# Antibody edits against a HicB-like antitoxin domain protein

The target is an Actinomycetes protein containing a HicB-like antitoxin domain. Its binding site spans strands, loops and a helical face, mixing acidic side chains with nonpolar patches.

Target sequence: MADSRTVTVPVVVERDEDGVWCAHAQLRPGLGAHGEGDTEEAALEDLREALTGLIEEFGAPRELSITVAA

Starting antibody Fv: VH: QVQLQESGPGLVKPSQTLSLTCSFSGFSIATSKGRYGWIRQPSGKGLEWLAHIRYDDRKRYNPSLKSRLTISKDTSKNQVSLKITSVTAADTAVYFCARAERHWHGFDSWGQGTLVTVSS VL: DIQMTQSTSSLSASVGDRVTITCRASQSIGNDLNWYQQKPGKAVKLLIYWISNLESGVPSRFSGSGSGTDYTLTISSLQQEDFATYFCQQSNHRTSTFGQGTKLEIK

In silico complex, binder last:
């Protein structure tokens, strides 16, 4: 079983003028994706699929984890 | 080998409905996660996107033409279709179908186009 | 709706030249910008997607760049087979708009 990792990105979710839920995010400047759906959850799942495809093609972004006091 | 072939009436009279079909070979639209579009080009002019339909049946239309356009797909026939109602001479163009292999990709495969002339 | 403007409708160049074709959006479009090549008698060919990603099988002399409203397609050393018409396309979550095209001709 191959290890998996979680990539976290900021997301924007909104409804367009036709009432369709739309989501978008970038993995880095110039590389990102959009998703859409009849619900916010569907749009996010559509976006997740697209971002996964981009990662498979171009690689995951480098990440640095920081812990800060609560 | 992926191939797209447009089929259309060639000649349509004003006010009628123009119907176009794109037949796909080399892959199945039933099992693919692509996006399928229609683009037209009047003689000597640029490309105009008309509509697209995704593998999950979500549709988008050119806003200036939306009231006249209907896109659909038939997974059993491996085809995507476009209807344009109330045609005029301004609808005379070469009509292309195209595929984006993944729904977030550009149109990576195009048909050769089919000429539709709207004339009395 | 978003308009895409290619300010140069025709451009003359010689084999070996570095050629830049520009495309301007009427508003910021993010990263949904593609480039296509059209030749008479041939299927339209995708060159670049998402501003700078080279489509498989496209020669590395082609590159794309830009951000906000201003985008360019660059051919680093023009070859005989590159004489064609080039279109930019924005493709956001709702609609798609093509530029009017730039015809690249032999000087």
């Amino acid at each position: 079983m191959a290890d998996s990792r979680t990539v976290t990105v900021p997301v924007v979710v909104e409804r367009d003028e036709d009432g369709v839920w739309c989501a978008h995010a970038q993995l880095r400047p110039g590389l990102g994706a959009h998703g859409e759906g009849d619900t916010e959850e569907a749009a996010l799942e559509d976006l997740r699929e697209a971002l996964t495809g981009l990662i498979e093609e171009f690689g995951a972004p480098r990440e640095l984890s920081i812990t800060v006091a609560a | 080998q992926v191939q797209l072939q447009e089929s259309g009436p060639g000649l349509v009279k004003p006010s009628q409905t123009l119907s176009l079909t794109c037949s796909f070979s080399g892959f199945s639209i039933a099992t693919s996660k692509g996006r399928y579009g229609w683009i037209r080009q009047p003689s000597g002019k640029g490309l105009e996107w008309l509509a697209h339909i995704r593998y999950d049946d979500r549709k988008r239309y050119n806003p200036s033409l939306k009231s006249r356009l209907t896109i659909s797909k038939d997974t059993s026939k491996n085809q995507v279709s476009l209807k344009i109602t109330s045609v005029t001479a301004a609808d005379t163009a070469v009509y292309f179908c195209a595929r984006a292999e993944r729904h977030w990709h550009g149109f990576d495969s195009w048909g050769q186009g089919t000429l539709v002339t709207v004339s009395s | 709706d978003i308009q895409m403007t290619q300010s140069t409708s025709s451009l003359s160049a010689s084999v070996g030249d570095r050629v830049t074709i520009t495309c301007r959006a009427s508003q910021s479009i993010g990263n949904d910008l593609n480039w296509y090549q059209q030749k008479p008698g041939k299927a339209v060919k995708l060159l670049i997607y998402w501003i700078s990603n080279l489509e498989s099988g496209v020669p590395s002399r082609f590159s794309g760049s830009g951000s906000g409203t201003d985008y360019t397609l660059t051919i680093s050393s023009l070859q005989q087979e590159d004489f064609a018409t080039y279109f930019c396309q924005q493709s956001n979550h709702r609609t798609s708009t093509f530029g009017q095209g730039t015809k690249l001709e032999i000087k």

Numbering is sequential along each chain and follows no antibody scheme. All structures and binding outcomes here come from computation rather than experiment. Each mutant is built on, and compared with, the working design, meaning the best one so far.

## Heavy-chain R58I

Q: What happens when heavy-chain R58I removes a charge from CDR-H2?

A: The modelled interaction gets stronger. Arginine lies against target E36 and G37 and forms a salt bridge with D38. Isoleucine gives up the bridge, keeps the packing and adds target V20, suggesting that a branched nonpolar group suits this spot. Heavy-chain H103 also gains contact with target D46. The edit is carried forward.

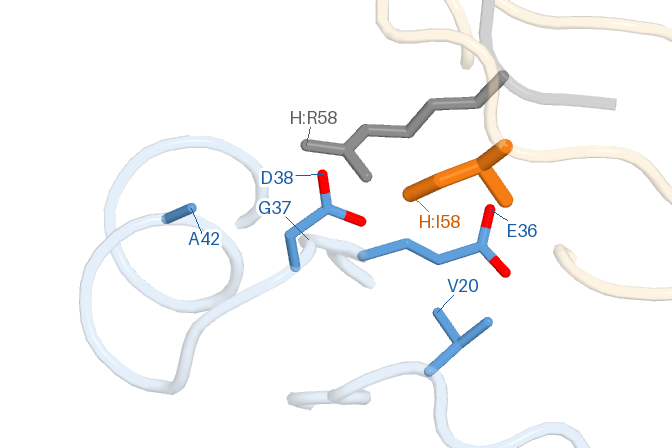
Heavy-chain R58I near target V20, E36, G37 and D38, with the old side chain gray, the new one orange and target residues blue. The close-ups each come from a single predicted structure, whose polar contacts are dashed; the text goes by what most predictions agree on, which may be fewer bonds.

## Heavy-chain R60L

Q: How does a similar edit nearby, heavy-chain R60L, fare?

A: Predicted binding is greatly reduced. Arginine pairs with target D16, D18 and E36 while resting on V20. The mutant cannot be placed reliably, so its contacts are unknown, but leucine presumably leaves this acidic cluster short of a countercharge.

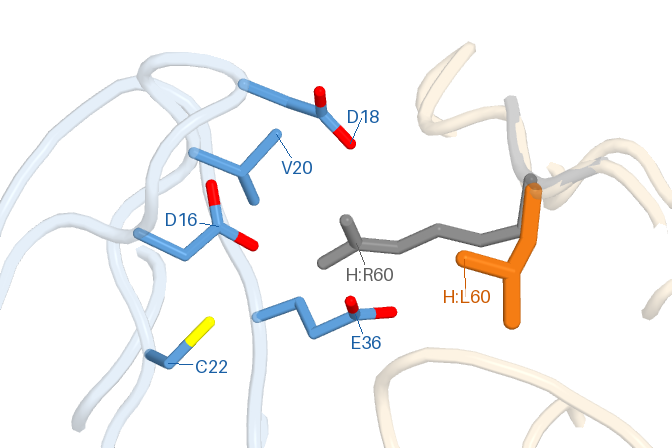
Heavy-chain R60L, overlaid on the earlier pose, with target D16, D18, V20 and E36.

## Heavy-chain R54S

Q: What does heavy-chain R54S do in the same loop?

A: It is predicted to impair binding. Arginine bridges target E36 and D46, whereas the short, uncharged serine only grazes E36. New salt bridges, from heavy-chain R35 to target E36 and heavy-chain R102 to target E49, apparently do not compensate.

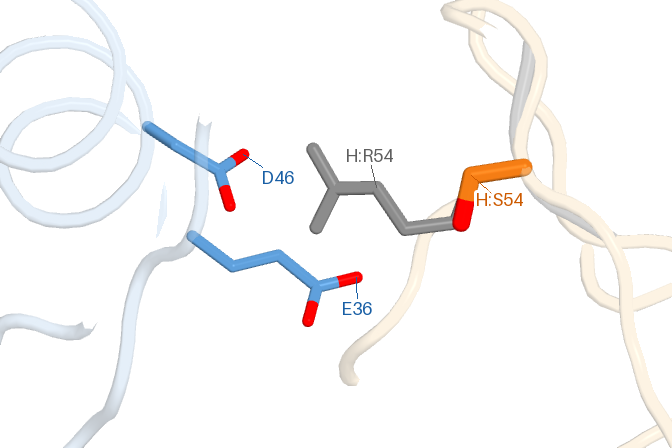
Heavy-chain R54S beside target E36 and D46.

## Heavy-chain I58R + light-chain N31G + R94K

Q: What follows from heavy-chain I58R + light-chain N31G + R94K?

A: The modelled interaction gets weaker. The restored arginine trades target V20 for the D38 salt bridge. Glycine loses asparagine's packing on target L31 and hydrogen bond to the G32 backbone, while lysine moves a salt bridge from target D16 to E17. The pose also shifts, and no single edit can be blamed.

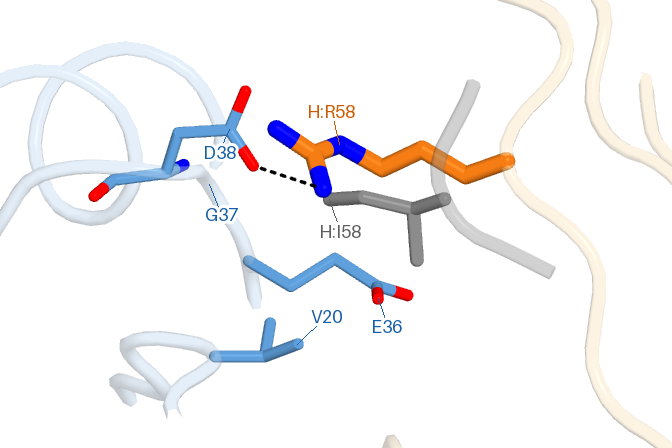
Heavy-chain I58R with target V20, E36, G37 and D38.

## Heavy-chain R54Q + Y55D + light-chain H93N

Q: How does heavy-chain R54Q + Y55D + light-chain H93N compare?

A: It is far inferior by the score. Glutamine loses the bridges to target E36 and D46, and aspartate loses tyrosine's faint contact with D46. Asparagine still meets target H34 and E36. Making CDR-H2 more negative beside an acidic surface is a plausible cause.

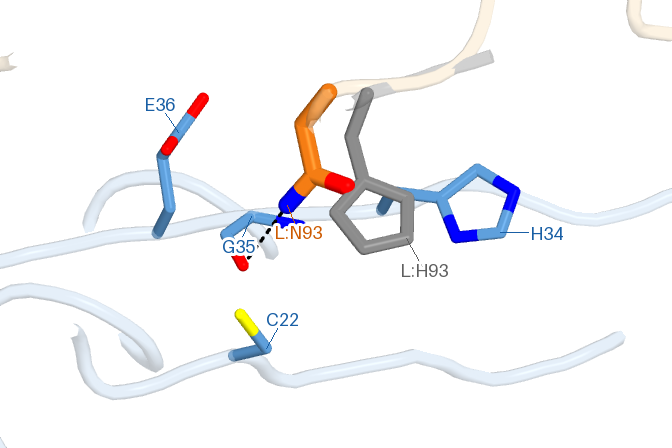
Light-chain H93N near target H34 and E36.

## Heavy-chain R102L + light-chain N53R

Q: What is the effect of heavy-chain R102L + light-chain N53R?

A: Predicted binding is improved. In CDR-L2, arginine replaces a hydrogen bond to target E57 with a salt bridge and extends the packing to F58. In CDR-H3, leucine brushes target D46 where arginine had no lasting partner, and heavy-chain H103 settles against target E49 and A50. Either edit may contribute, and both enter the working design.

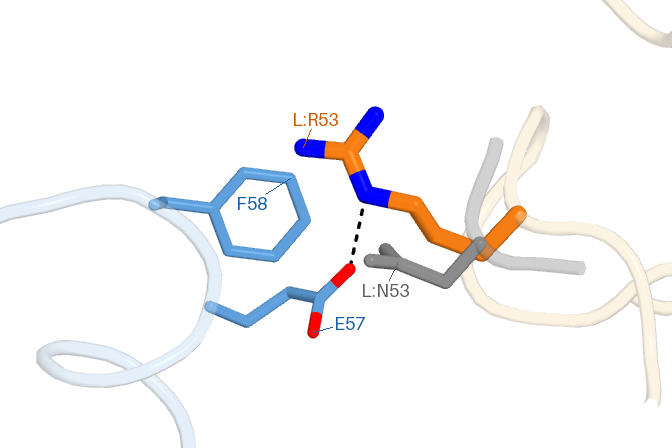
Light-chain N53R beside target E57 and F58.

## Heavy-chain I58R + light-chain R53N + H93I

Q: Where does heavy-chain I58R + light-chain R53N + H93I rank?

A: It is predicted to be strongly deleterious. Heavy-chain R58 again exchanges target V20 for D38, and light-chain N53 lets go of target E57 and F58. Light-chain I93 keeps target H34 and E36 but swaps C22 for G35. The two reversions probably account for much of the loss.

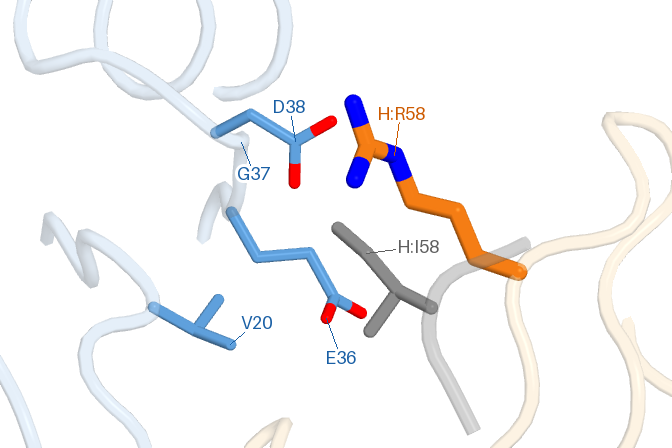
Heavy-chain I58R among target V20, E36, G37 and D38.

## Light-chain H93Y

Q: Does the larger ring of light-chain H93Y matter?

A: Predicted binding is essentially unchanged. From CDR-L3, both rings lie against target C22, H34 and E36, so tyrosine seems to do the same job. Light-chain R94 loses its bridge to target D18 at no clear net cost. The working design keeps histidine.

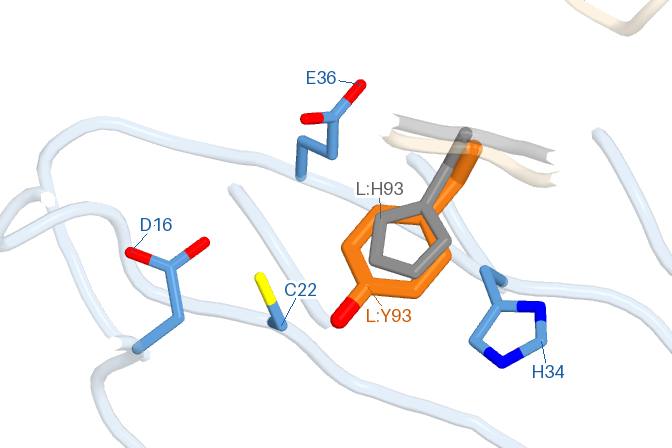
Light-chain H93Y with target C22, H34 and E36.

## Heavy-chain H103Y + light-chain N31S

Q: What comes of heavy-chain H103Y + light-chain N31S?

A: The modelled interaction gets much weaker. Tyrosine preserves histidine's hydrogen bonds to target D46 but loses the packing on E49 and A50. Serine likewise keeps the bond to the target G32 backbone but loses L31. This suggests that close packing matters at one or both positions, beyond hydrogen bonding.

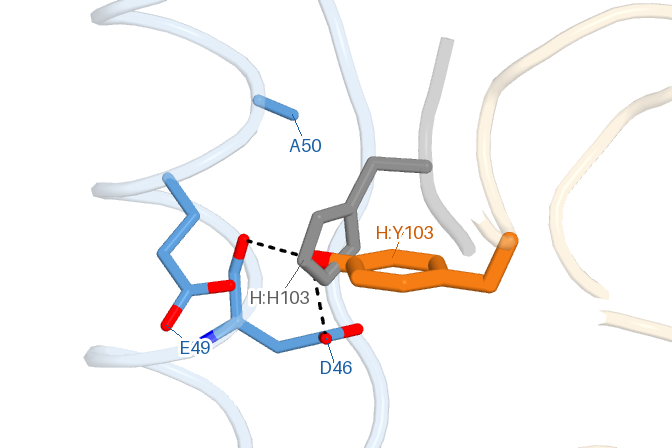
Heavy-chain H103Y near target D46, E49 and A50, with the old binder overlaid on the new pose.

## Heavy-chain L102P + H103W + light-chain H93V

Q: How does heavy-chain L102P + H103W + light-chain H93V perform?

A: This mutant is inferior by the score. Tryptophan rests on target D46 and A50 but lacks histidine's hydrogen bonds and E49 contact. Proline drops a marginal contact with target D46, and valine drops C22. The lost hydrogen bonds may matter, though the edits are not separated.

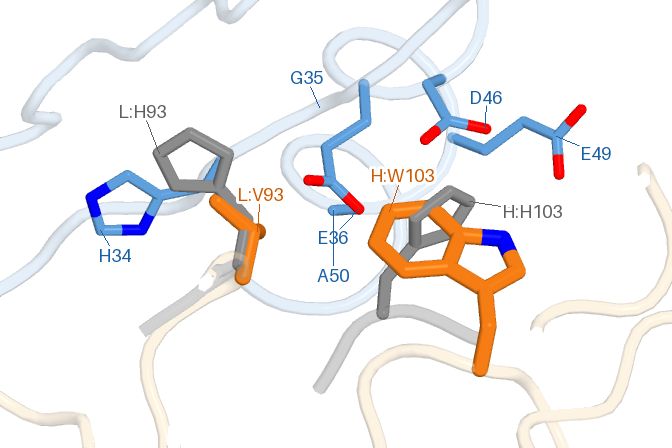
Heavy-chain H103W and light-chain H93V near target H34, E36, D46 and A50, with the old binder overlaid on the new pose.

## Heavy-chain I58V + L102T + W104H

Q: What do the smaller side chains of heavy-chain I58V + L102T + W104H bring?

A: Predicted binding is reduced. Valine reaches target V20 but no longer E36 or G37. Threonine skims target D46 as leucine does, and histidine loses tryptophan's glancing contact with G53. Isoleucine's extra reach may therefore be useful, although valine is not tested alone.

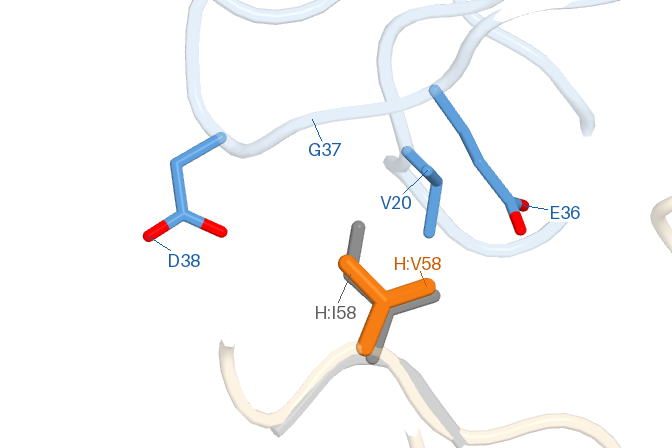
Heavy-chain I58V beside target V20, E36 and G37.

## Light-chain G30D + H93V

Q: What is expected of light-chain G30D + H93V?

A: The pair is predicted to be neutral. Aspartate firms up glycine's faint contact with target G30 and hydrogen-bonds to target Q26. Valine keeps target H34 and E36 but loses C22. Gains and losses may cancel, or each may be minor. Neither edit is kept.

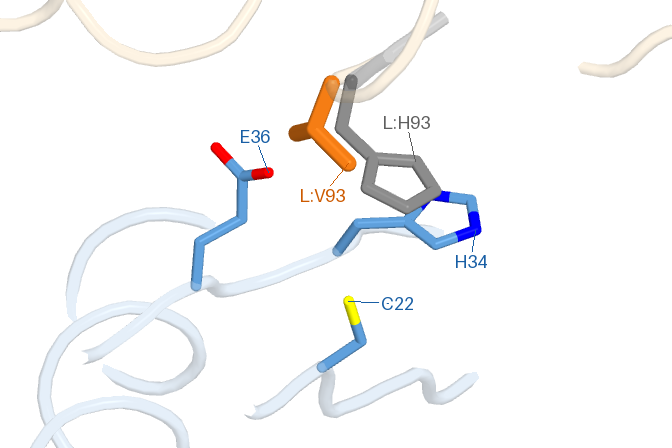
Light-chain H93V with target C22, H34 and E36.

## Heavy-chain W104R + light-chain N31F + W50Y

Q: How does the design respond to heavy-chain W104R + light-chain N31F + W50Y?

A: The combination is predicted to improve binding. Phenylalanine gives up the hydrogen bond to target G32 but lies against L31, G32 and L54. Tyrosine retains tryptophan's packing on target L54, E57 and F58. Arginine finds no steady partner where heavy-chain W104 only grazed target G53. Fuller coverage of the target leucines is a plausible explanation, but no edit is isolated. All three are carried forward.

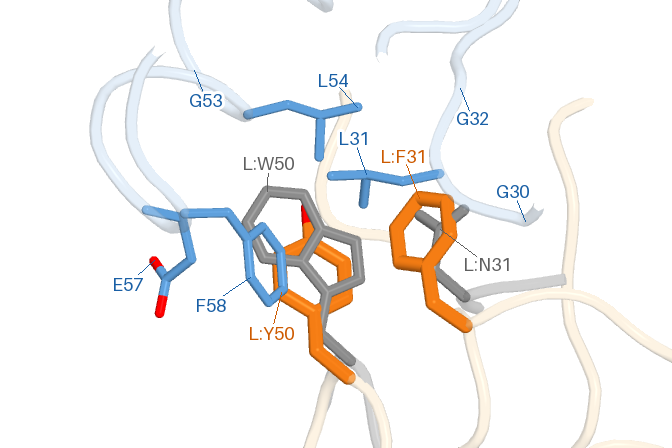
Light-chain W50Y and N31F near target L31, G32, L54, E57 and F58.

## Heavy-chain G106P + light-chain H93G

Q: What results from heavy-chain G106P + light-chain H93G?

A: The modelled interaction gets weaker. Light-chain G93 loses histidine's packing on target H34 and scarcely reaches E36. Heavy-chain position 106 has no stable target contact before or after. The missing side chain may be responsible, as may altered loop flexibility from either edit.

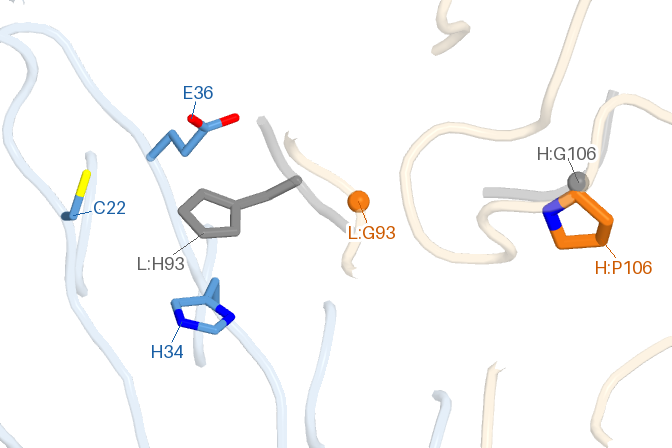
Light-chain H93G and heavy-chain G106P with target C22, H34 and E36.

## Heavy-chain R54K + light-chain G30M + Y50A

Q: How does heavy-chain R54K + light-chain G30M + Y50A fare?

A: Predicted binding is sharply reduced. Lysine keeps the bridges to target E36 and D46, and methionine adds packing on target H24 and Q26. Alanine, however, loses tyrosine's contacts with target L54, E57 and F58. Removing that ring is the likeliest cause, though the other edits may contribute.

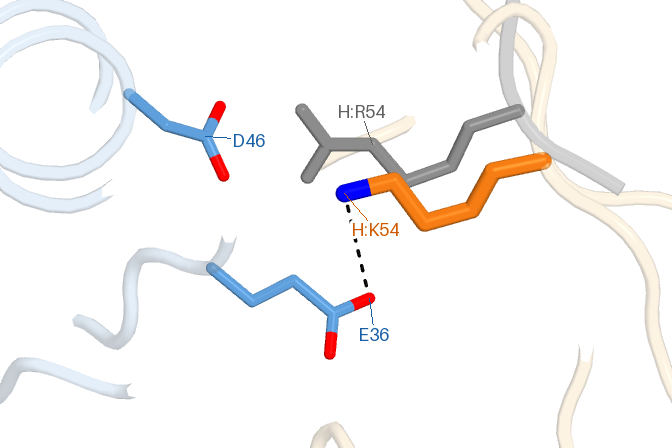
Heavy-chain R54K beside target E36 and D46.

## Light-chain Y49R

Q: What does the framework edit light-chain Y49R do?

A: It is predicted to be neutral. Tyrosine only brushes target E57, and arginine forms no lasting contact despite its complementary charge. Being near an acid is apparently not enough to make a salt bridge. The working design keeps tyrosine.

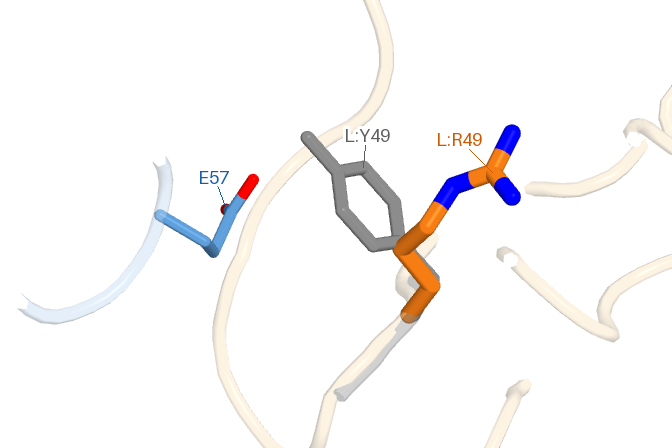
Light-chain Y49R near target E57.

## Heavy-chain K33R + light-chain Y50V

Q: What is the outcome of heavy-chain K33R + light-chain Y50V?

A: The pair is predicted to be deleterious. Arginine maintains lysine's salt bridge to target E49. Valine still touches target F58 but loses L54 and E57, consistent with this helical surface favoring a broad aromatic side chain.

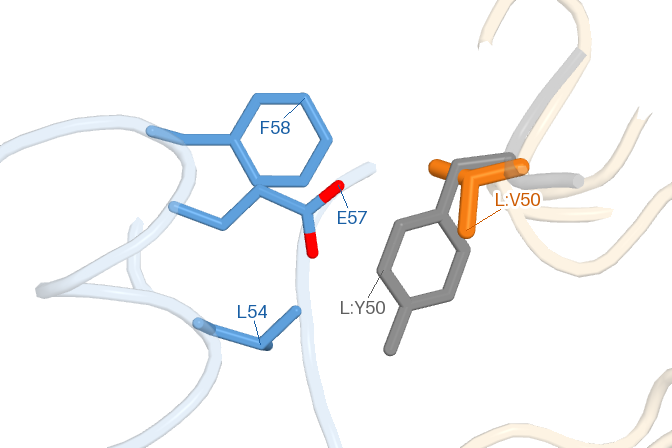
Light-chain Y50V with target L54, E57 and F58.

## What the target wants from a binder

The best design overall carries heavy-chain R58I + R102L + W104R and light-chain N31F + W50Y + N53R. It is far superior to the start by the score, and its interface is modelled with confidence.

Final sequence: VH: QVQLQESGPGLVKPSQTLSLTCSFSGFSIATSKGRYGWIRQPSGKGLEWLAHIRYDDIKRYNPSLKSRLTISKDTSKNQVSLKITSVTAADTAVYFCARAELHRHGFDSWGQGTLVTVSS VL: DIQMTQSTSSLSASVGDRVTITCRASQSIGFDLNWYQQKPGKAVKLLIYYISRLESGVPSRFSGSGSGTDYTLTISSLQQEDFATYFCQQSNHRTSTFGQGTKLEIK

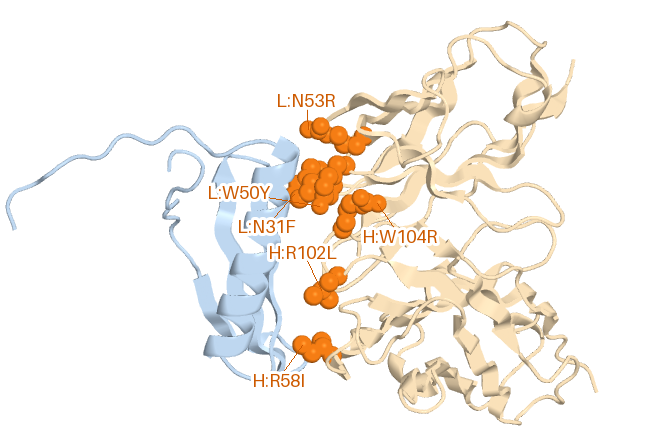
The whole final complex, with the target pale blue, the binder pale orange and side chains that differ from the start as orange spheres.

The predictions favor positive charges that directly meet target acids. Heavy-chain R60 pairs with target D16, D18 and E36, and heavy-chain R54 with target E36 and D46; single edits support both. Further bridges join heavy-chain K33 and K66 to target E49 and D18 respectively, light-chain R53 to target E57, and light-chain R94 to target E17 and D18.

Between these charges, the predictions favor fitted packing. Isoleucine at heavy-chain 58 covers target V20, E36 and G37 and outranks arginine. Combined edits point less directly to histidine at heavy-chain 103, against target D46, E49 and A50, and to aromatic rings at light-chain 31 and 50, over target L31, L54 and F58. Light-chain 93 appears tolerant, with tyrosine or valine able to maintain contact with target H34 and E36.

The models argue against removing the charge at heavy-chain 54 or 60 and, more tentatively, against enlarging heavy-chain 103, putting a small side chain at light-chain 50, or placing glycine at light-chain 93.